# Study guide: a nanobody against acyl carrier protein

Target, acyl carrier protein from Bacteroides: MKEEKLLKLFGEIFTEVPTNEIVLDAEFKEWEQYSSLTMMILIDKISTEFDVKLKILPLVKAETIGDILELIKG

Starting nanobody, numbered sequentially along the chain: QVQLVESGGGLVQPGGSLRLSCVDSRSISSYLFMNWYRQAPGKERELVAALTYNGDTDYADSVKGRFTISRDNAKNTVYLQMRDLKPEDTAVYYCNLGTANDRFGGPWGQGTQVTVSS

Predicted starting complex, target first:
Amino acid sequence: MKEEKLLKLFGEIFTEVPTNEIVLDAEFKEWEQYSSLTMMILIDKISTEFDVKLKILPLVKAETIGDILELIKG
Amino acid sequence: QVQLVESGGGLVQPGGSLRLSCVDSRSISSYLFMNWYRQAPGKERELVAALTYNGDTDYADSVKGRFTISRDNAKNTVYLQMRDLKPEDTAVYYCNLGTANDRFGGPWGQGTQVTVSS
Repeated sequence: MKEEKLLKLFGEIFTEVPTNEIVLDAEFKEWEQYSSLTMMILIDKISTEFDVKLKILPLVKAETIGDILELIKG
Repeated sequence: QVQLVESGGGLVQPGGSLRLSCVDSRSISSYLFMNWYRQAPGKERELVAALTYNGDTDYADSVKGRFTISRDNAKNTVYLQMRDLKPEDTAVYYCNLGTANDRFGGPWGQGTQVTVSS
């Protein structure tokens, strides 16, 4: 549920990334579409859609979508 | 060319204070995150303070309540105010400014040495 919702969110933001690459172990910061704008949108959407206050240091350290999922589960 | 210059380090007694500066020739408004790292001898570089473009801050537990990160956009400067310094804070301190085009490591400067010793 949280996993599926998060993967869907990544697909909505990173529209040029093939759906089969939007998986938990994806290193999303390697994507060409990764930018300050898409990261700003991602942070805002996660906070509102999951109703969480994400800590900045763990977000800066995150490498994969799965790392983000663990922060949400927190 | 991007140039990050850390300064403000030095020798200080336990309980003392220092304010570190990080100056960048580029506009700070282009950065998603503004960070301070430190590296003690024989240890890995660790993230101790972060500031976002929105003004949110976060700190490592070891420095929470003692360190404050801030910025002055007019001077293109990011600060780390350190108070109640302890011997375990001894390290080389590095700033790092993260953009979407950087992989959590833009260019690194020389760092600035902080030594807390009686």

Every structure here, and every shift in binding, is a computed prediction; none has been checked by measurement.

## Phe33Val/Arg103Tyr

Would Phe33Val in CDR1 together with Arg103Tyr in CDR3 hurt how this nanobody is predicted to stick to the target? The parent sequence, meaning the best design so far, has no reliably placed interface, so neither old residue can be assigned a contact.

Yes, the pair is predicted to hurt. Val33 and Tyr103 can't be placed with confidence either, so the contacts explain nothing and neither mutation can be singled out. The parent sequence stays as it was.

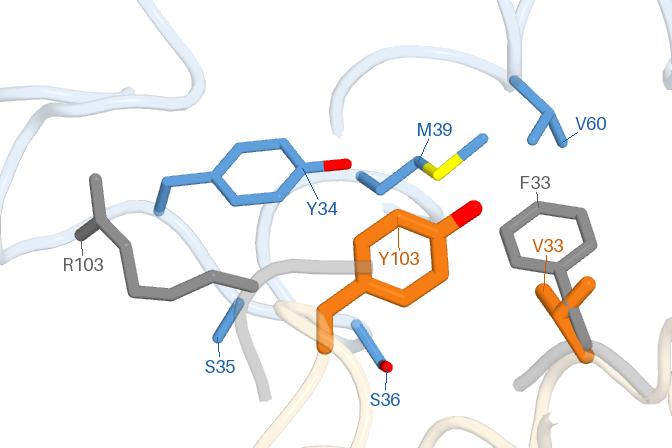
Close-up of Phe33Val and Arg103Tyr near the target's Tyr34, Ser35, Ser36, Met39 and Val60, with the old side chains gray, the new ones orange and the target's residues blue. Dashes in these pictures mark polar contacts in a single prediction; the text goes by what most predictions agree on, which may be fewer bonds.

## Phe104Trp

Is the Phe104Trp variant worth synthesizing if the goal is tighter predicted binding? Phe104 sits in CDR3, and its contacts in the parent sequence are still unclear.

Probably not; predicted binding looks unchanged, and the mutation is not kept. Trp104 is modelled against the target's Tyr34, Met39 and Val60, a setting where a large aromatic ring is at home. With no reliable earlier contacts to compare, the tie itself goes unexplained.

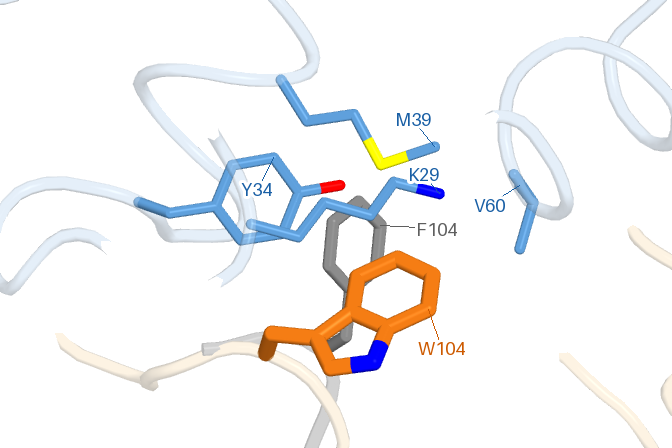
Close-up of Phe104Trp with the target's Lys29, Tyr34, Met39 and Val60.

## Asp56Tyr/Ala100Leu

Is Asp56Tyr in CDR2, joined by Ala100Leu in CDR3, expected to be affinity-enhancing or affinity-reducing? Neither old residue has a dependable contact in the parent sequence.

Expected to be reducing. The new side chains have no dependable position either, so the model offers no reason, and the fault could lie with one mutation or both. The parent sequence is retained.

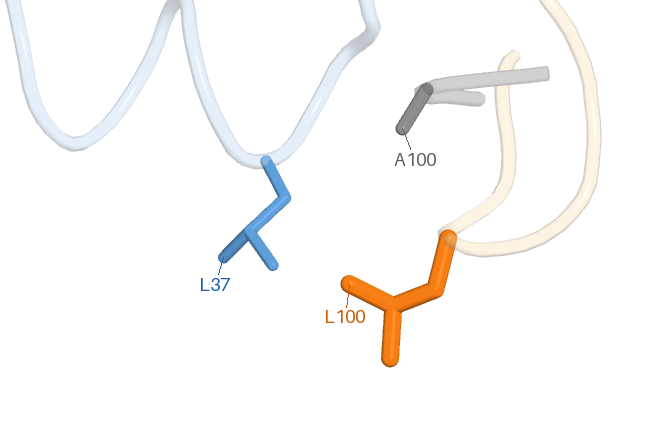
Close-up of Ala100Leu beside the target's Leu37.

## Asp56Thr/Tyr59Val

I need a binder predicted to be at least as good as the parent sequence. Does Asp56Thr/Tyr59Val, both in CDR2, clear that bar? What Asp56 and Tyr59 touch beforehand is again uncertain.

Yes, it is predicted to match it, though a tie changes nothing in the parent sequence. Thr56 rests against the target's Ile56, and Val59 has only a slight contact with the target's Leu57. Such modest contacts fit a modest effect, but they don't separate the two mutations.

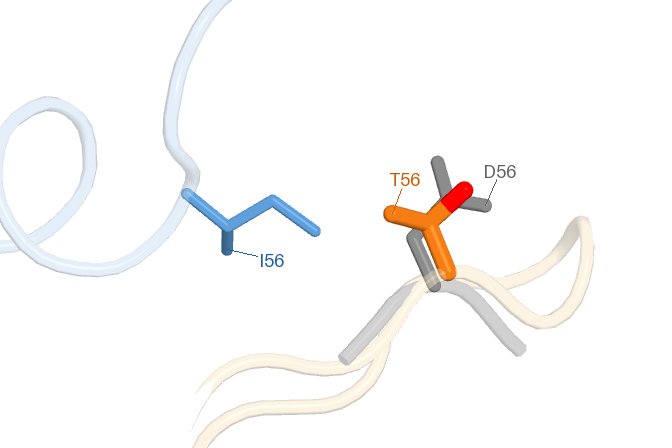
Close-up of Asp56Thr at the target's Ile56.

## Asp58Phe

Would Asp58Phe, in CDR2, hurt how the nanobody is predicted to hold the target? Asp58 has no trustworthy contact in the parent sequence.

Yes, it's predicted to hurt, and Asp58 stays. Phe58 can't be placed reliably. The mutation trades a negative charge for a bulky hydrophobic ring, and losing that charge may matter, but no modelled contact confirms it.

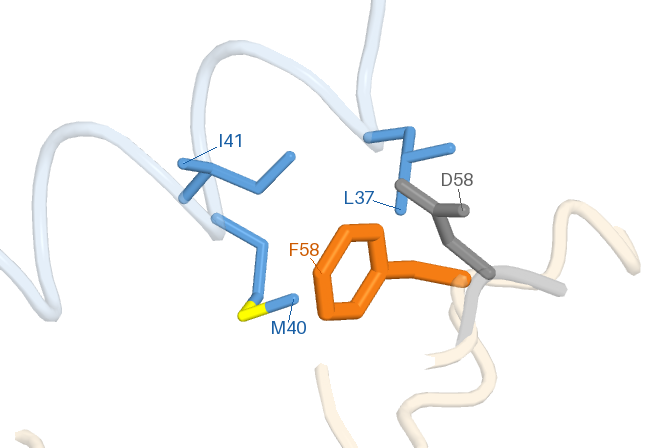
Close-up of Asp58Phe with the target's Leu37, Met40 and Ile41.

## Gly98Leu

Is the Gly98Leu variant worth synthesizing, judged by whether tighter binding is predicted? Gly98 lies in CDR3, has no side chain beyond a hydrogen, and has no clear contact in the parent sequence.

Yes, likely worth it: the predicted gain is large, and Leu98 joins the parent sequence. Yet Leu98 only brushes the target's Ser36, too little to account for such a gain. It may act mainly by steadying its own loop, though the contacts can't show that.

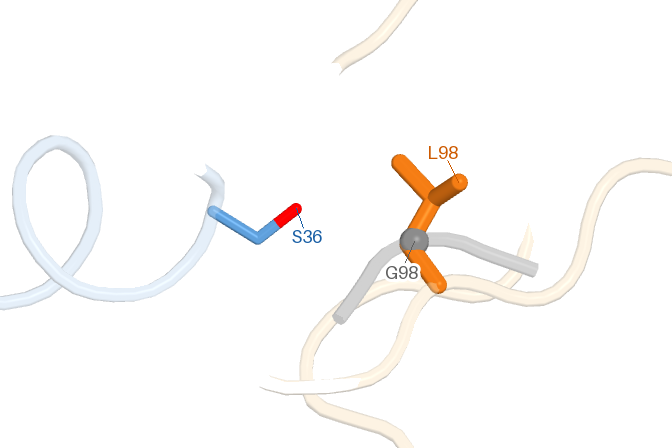
Close-up of Gly98Leu near the target's Ser36.

## Thr57Tyr/Thr99Arg

Is Thr57Tyr in CDR2 plus Thr99Arg in CDR3 expected to enhance affinity or reduce it? In the parent sequence, Thr57 lightly touches the target's Ile56, and Thr99 lightly touches Ser36.

Expected to be enhancing, so both mutations carry forward. Tyr57 and Arg99 make the same light contacts as before. The target has more acidic than basic residues overall, so Arg99's positive charge may help, but this step doesn't isolate it.

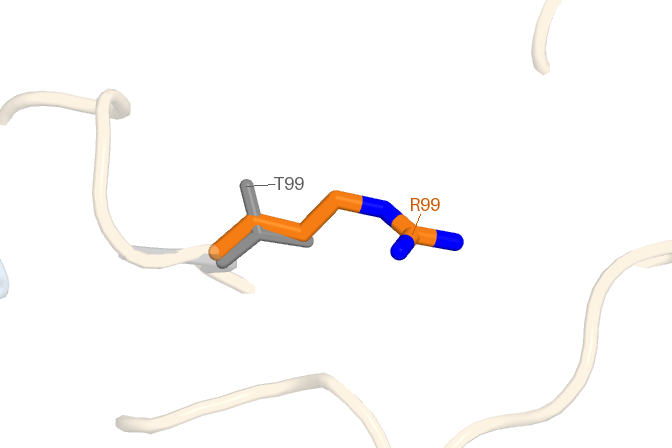
Close-up of Thr99Arg, with no target residue close enough to be drawn.

## Asp56Asn/Phe104Gln

Is Asp56Asn in CDR2 with Phe104Gln in CDR3 predicted to give a binder at least as good as the parent sequence? Asp56 grazes the target's Ile56, while Phe104 packs against Met39 and Val60.

No, it is predicted to fall far short, and the parent sequence stands. Asn56 still grazes Ile56. Gln104 hydrogen-bonds to Lys29 and to the backbone of Val60 and lies against both, but loses Met39. Elsewhere, Phe33 gains Met39 and Arg103 stops packing on Tyr34. A polar chain is probably a poor substitute for a ring among hydrophobic residues, although Asp56Asn may share the blame.

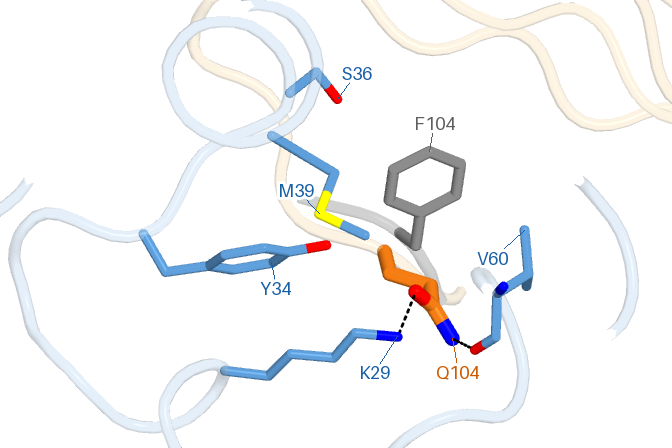
Close-up of Phe104Gln with the target's Lys29, Tyr34, Ser36, Met39 and Val60.

## Tyr53Ile/Ala100Pro

Would Tyr53Ile in CDR2 and Ala100Pro in CDR3 hurt predicted binding? Tyr53 packs against the target's Met40. Ala100 touches Leu37, and its backbone hydrogen-bonds to Ser35, Ser36 and Leu37.

No, the pair should help, according to the prediction, and both mutations are kept. Ile53 merely skims Met40. Pro100 keeps the backbone hydrogen bonds but not the packing on Leu37. Phe33 gains Met39, while Asp102 loses a backbone hydrogen bond to Ser36. Proline's stiffness may help hold the loop ready, but the pair was not split.

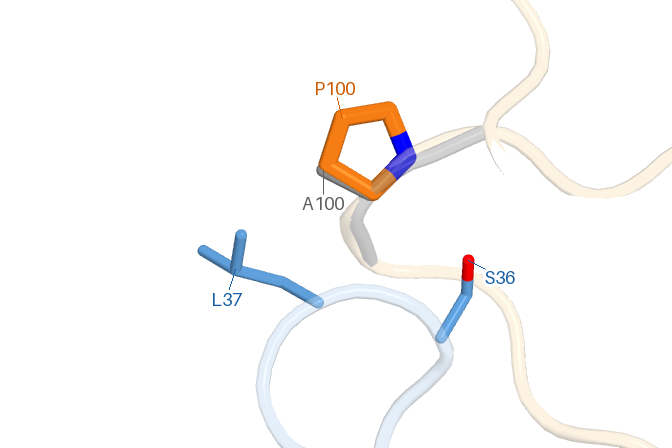
Close-up of Ala100Pro with the target's Ser36 and Leu37.

## Phe33Val/Asp102Glu

Is a variant with Phe33Val in CDR1 and Asp102Glu in CDR3 worth synthesizing, if tighter predicted binding is the aim? Phe33 now packs against the target's Ser36, Met39, Met40 and Ile43. Asp102 pairs with Ser36, backbone to backbone.

No, it is predicted to bind much worse, so neither mutation is adopted. Val33 reaches only Met40, whereas Glu102 keeps its backbone bond. Asp56 loses a salt bridge with Lys53, and Asp58 loses contacts with Ile56; small gains by Leu98 and Pro100 at Ser36 and Leu37 don't compensate. Valine is likely too small to replace the ring, but the effect of Asp102Glu is not separated.

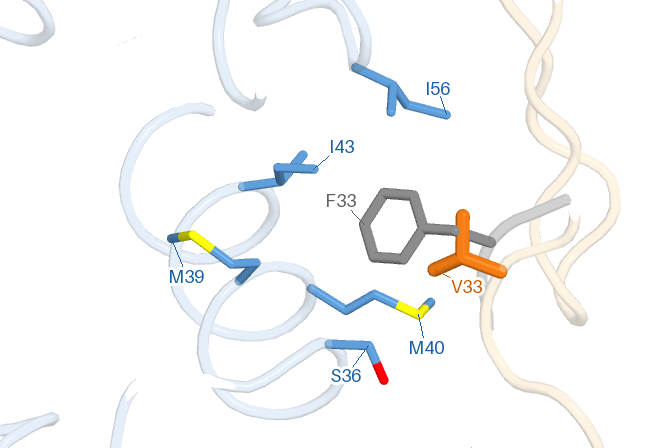
Close-up of Phe33Val with the target's Ser36, Met39, Met40, Ile43 and Ile56.

## Ser30Asp/Tyr57Thr

Is Ser30Asp in CDR1 with Tyr57Thr in CDR2 expected to be affinity-enhancing or affinity-reducing? Ser30 has no lasting contact with the target, and Tyr57 only skims Ile56.

Expected to be neither, and the parent sequence is unchanged. Asp30 still has no lasting contact, Thr57 skims Ile56 as Tyr57 did, and Phe33 picks up Ile56. Both positions seem to lie at the fringe, where side chains matter little.

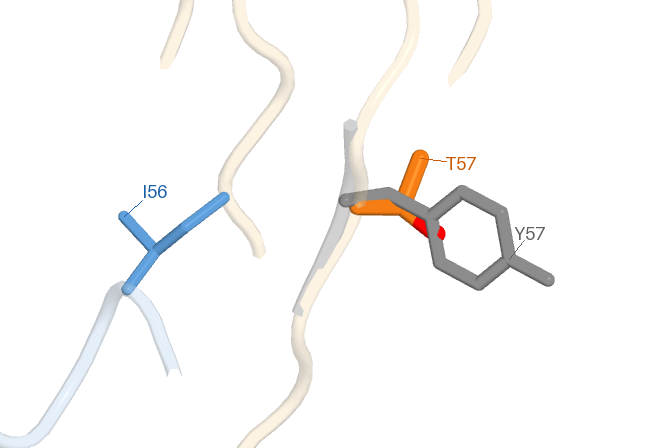
Close-up of Tyr57Thr at the target's Ile56.

## Phe104Trp/Gly105Asp

Is Phe104Trp/Gly105Asp, a CDR3 pair, predicted to at least equal the parent sequence? Phe104 packs on the target's Met39 and Val60; Gly105 has no steady contact.

No, it is predicted to fall short, and the old residues remain. Trp104 leans on Tyr34 and Val60 but gives up Met39, and Arg103 no longer packs on Tyr34. Asp105 finds no steady partner. The larger ring may be displacing Arg103, though Gly105Asp could also contribute.

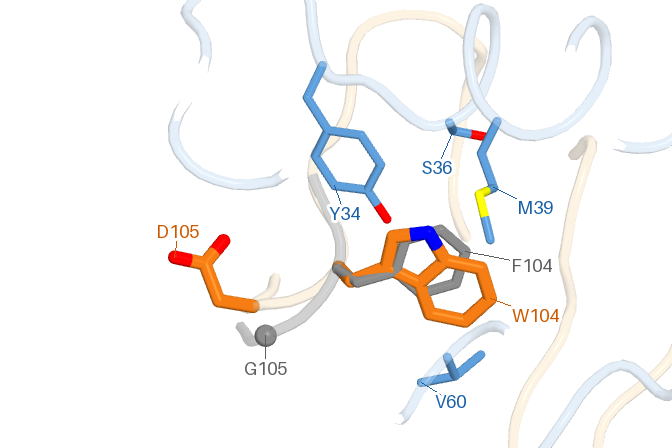
Close-up of Phe104Trp and Gly105Asp with the target's Tyr34, Ser36, Met39 and Val60.

## Leu98Arg/Asp102Glu

Would Leu98Arg and Asp102Glu, both in CDR3, hurt the nanobody's predicted grip? Leu98 just touches the target's Ser36, and Asp102 bonds to Ser36 through its backbone.

Yes, they are predicted to hurt badly, and the parent sequence is kept. Still, Arg98 and Glu102 preserve those contacts, Pro100 gains contacts with Ser36 and Leu37, and Phe104 gains Ser36. The interface therefore doesn't explain the loss, nor does it show which mutation causes it.

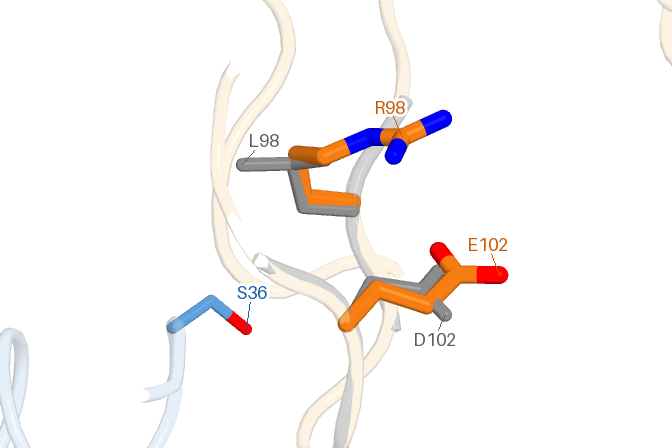
Close-up of Leu98Arg and Asp102Glu near the target's Ser36.

## Phe104Trp in the current parent

Is Phe104Trp, now alone in the improved parent sequence, worth synthesizing in the hope of tighter predicted binding? Phe104 packs against the target's Met39 and Val60.

No, it is predicted to bind less well, so Phe104 stays. Trp104 holds Met39 and Val60 and adds Tyr34, but Arg103 loses its packing on Tyr34. The likely problem is size: the bulkier ring may take space that Arg103 was using.

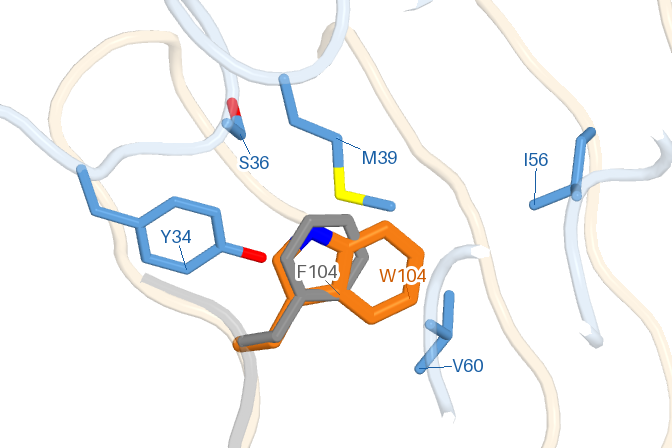
Close-up of Phe104Trp with the target's Tyr34, Ser36, Met39, Ile56 and Val60.

## Asp58Met

Is Asp58Met, in CDR2, expected to enhance affinity or reduce it? Asp58 packs on the target's Lys55, Ile56 and Leu57, and its side chain hydrogen-bonds to the backbone of Ile56 and Leu57.

Expected to be strongly reducing; Asp58 is retained. The nanobody settles in a different modelled pose, with Met58 against Leu37. Methionine has neither the charge nor the hydrogen-bonding ability of aspartate, which probably costs the original anchor.

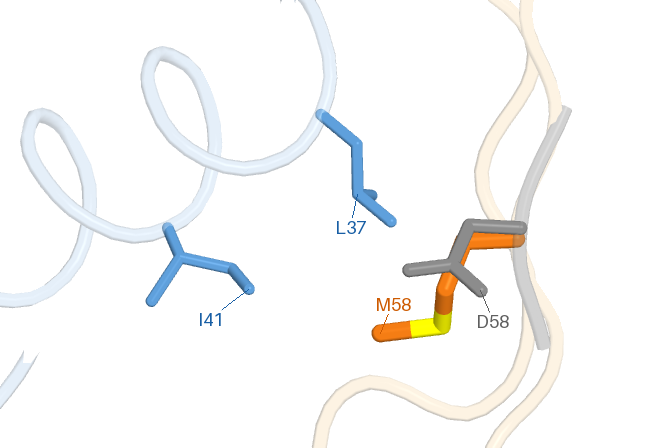
Close-up of Asp58Met with the target's Leu37 and Ile41.

## Phe104Leu

Is Phe104Leu, in CDR3, predicted to match the parent sequence? The old ring packs on the target's Met39 and Val60.

No, it is predicted to fall far short, and the mutation is dropped. Leu104 still touches Met39 and Val60, and adds Tyr34 and Ser36. Hydrophobic character alone seems not to be enough; the missing aromatic ring may be what counts, even though the contact list looks healthy.

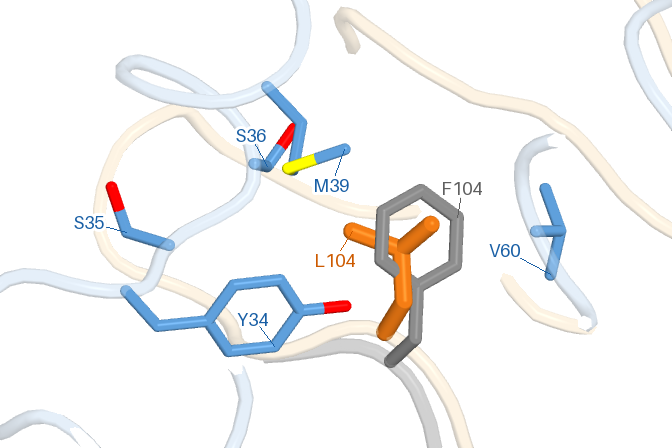
Close-up of Phe104Leu with the target's Tyr34, Ser35, Ser36, Met39 and Val60.

## Phe33Gln/Arg103Asp

Would Phe33Gln in CDR1 and Arg103Asp in CDR3 hurt predicted binding? Phe33 packs on the target's Ser36, Met39, Met40 and Ile43. Arg103 packs on Tyr34, and its side chain hydrogen-bonds to the backbone of Lys29, Trp31 and Tyr34.

Yes, severely, by prediction, and the parent sequence holds. Neither new residue can be placed with confidence. Losing a hydrophobic ring and reversing a charge beside the target's Glu30 and Glu32 are both plausible causes, but they can't be told apart.

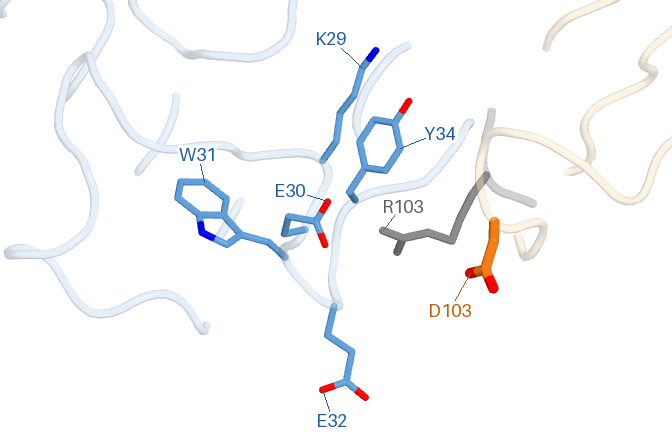
Close-up of Arg103Asp with the target's Lys29, Glu30, Trp31, Glu32 and Tyr34.

## Tyr59Phe/Arg99Lys

Is Tyr59Phe in CDR2 with Arg99Lys in CDR3 worth synthesizing, if the aim is tighter predicted binding? Tyr59 brushes the target's Leu57, and Arg99 hydrogen-bonds to Ser36 through its backbone.

Probably not; predicted binding looks unchanged, and neither mutation is taken up. Phe59 brushes Leu57 as before, and Lys99 touches Ser36 without the hydrogen bond. Pro100 gains Leu37, while Phe33 loses Met39 and Ala50 loses Ile56. Keeping an aromatic ring at 59 and a positive charge at 99 may explain the tie.

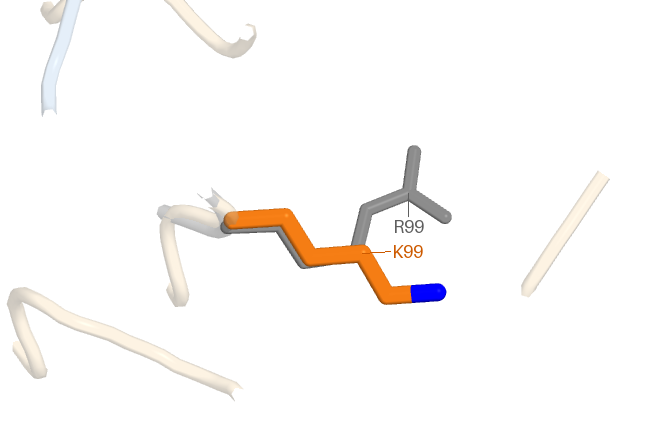
Close-up of Arg99Lys, with no target residue close enough to be drawn.

## The best design

The best design combines Gly98Leu, Thr57Tyr/Thr99Arg and Tyr53Ile/Ala100Pro, and is predicted to be far better than the start.

Final nanobody: QVQLVESGGGLVQPGGSLRLSCVDSRSISSYLFMNWYRQAPGKERELVAALTINGDYDYADSVKGRFTISRDNAKNTVYLQMRDLKPEDTAVYYCNLLRPNDRFGGPWGQGTQVTVSS

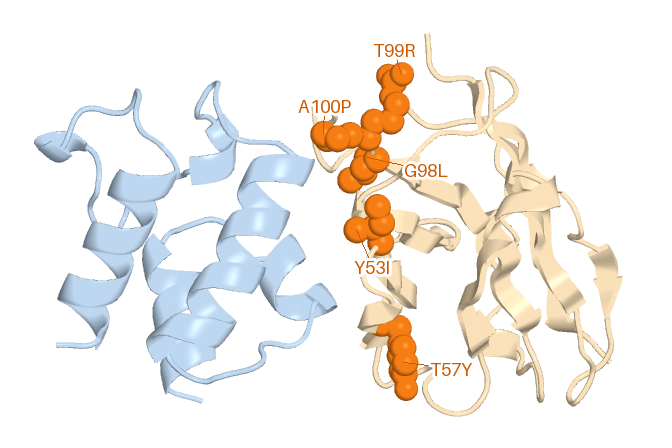
The whole final complex, with the target pale blue, the nanobody pale orange and the side chains that differ from the start as orange spheres.

## What this target wants from a binder

The predictions favor a hydrophobic center with polar anchors around it. The binder's Phe104 belongs against the target's Met39 and Val60: leucine and, in the improved parent, tryptophan are both predicted to be worse there. Phe33 appears to want its ring among the target's Met39, Met40 and Ile43, though its replacements were always tested with a partner. Leu32 and Leu47 add hydrophobic contacts but were never varied.

The binder's Asp58 should stay acidic, reaching the backbone of the target's Ile56 and Leu57 near Lys55. Arg103 probably needs its length and positive charge to reach the backbone around the target's Tyr34, but it too was changed only in pairs. Asp56 can bridge to the target's Lys53, yet its mixed results, all from pairs, leave its importance open.

In CDR3, Leu98 is strongly favored over glycine, for reasons the contacts don't reveal. Pro100 looks favorable alongside Ile53, and a positive charge at 99 seems acceptable. Positions 30, 57 and 59 look tolerant.

What to avoid, on these predictions, is removing the acid at 58, swapping the ring at 104, or shrinking or polarizing 33. Asp102Glu is also best avoided until tested alone, since both pairs containing it are predicted to fare much worse.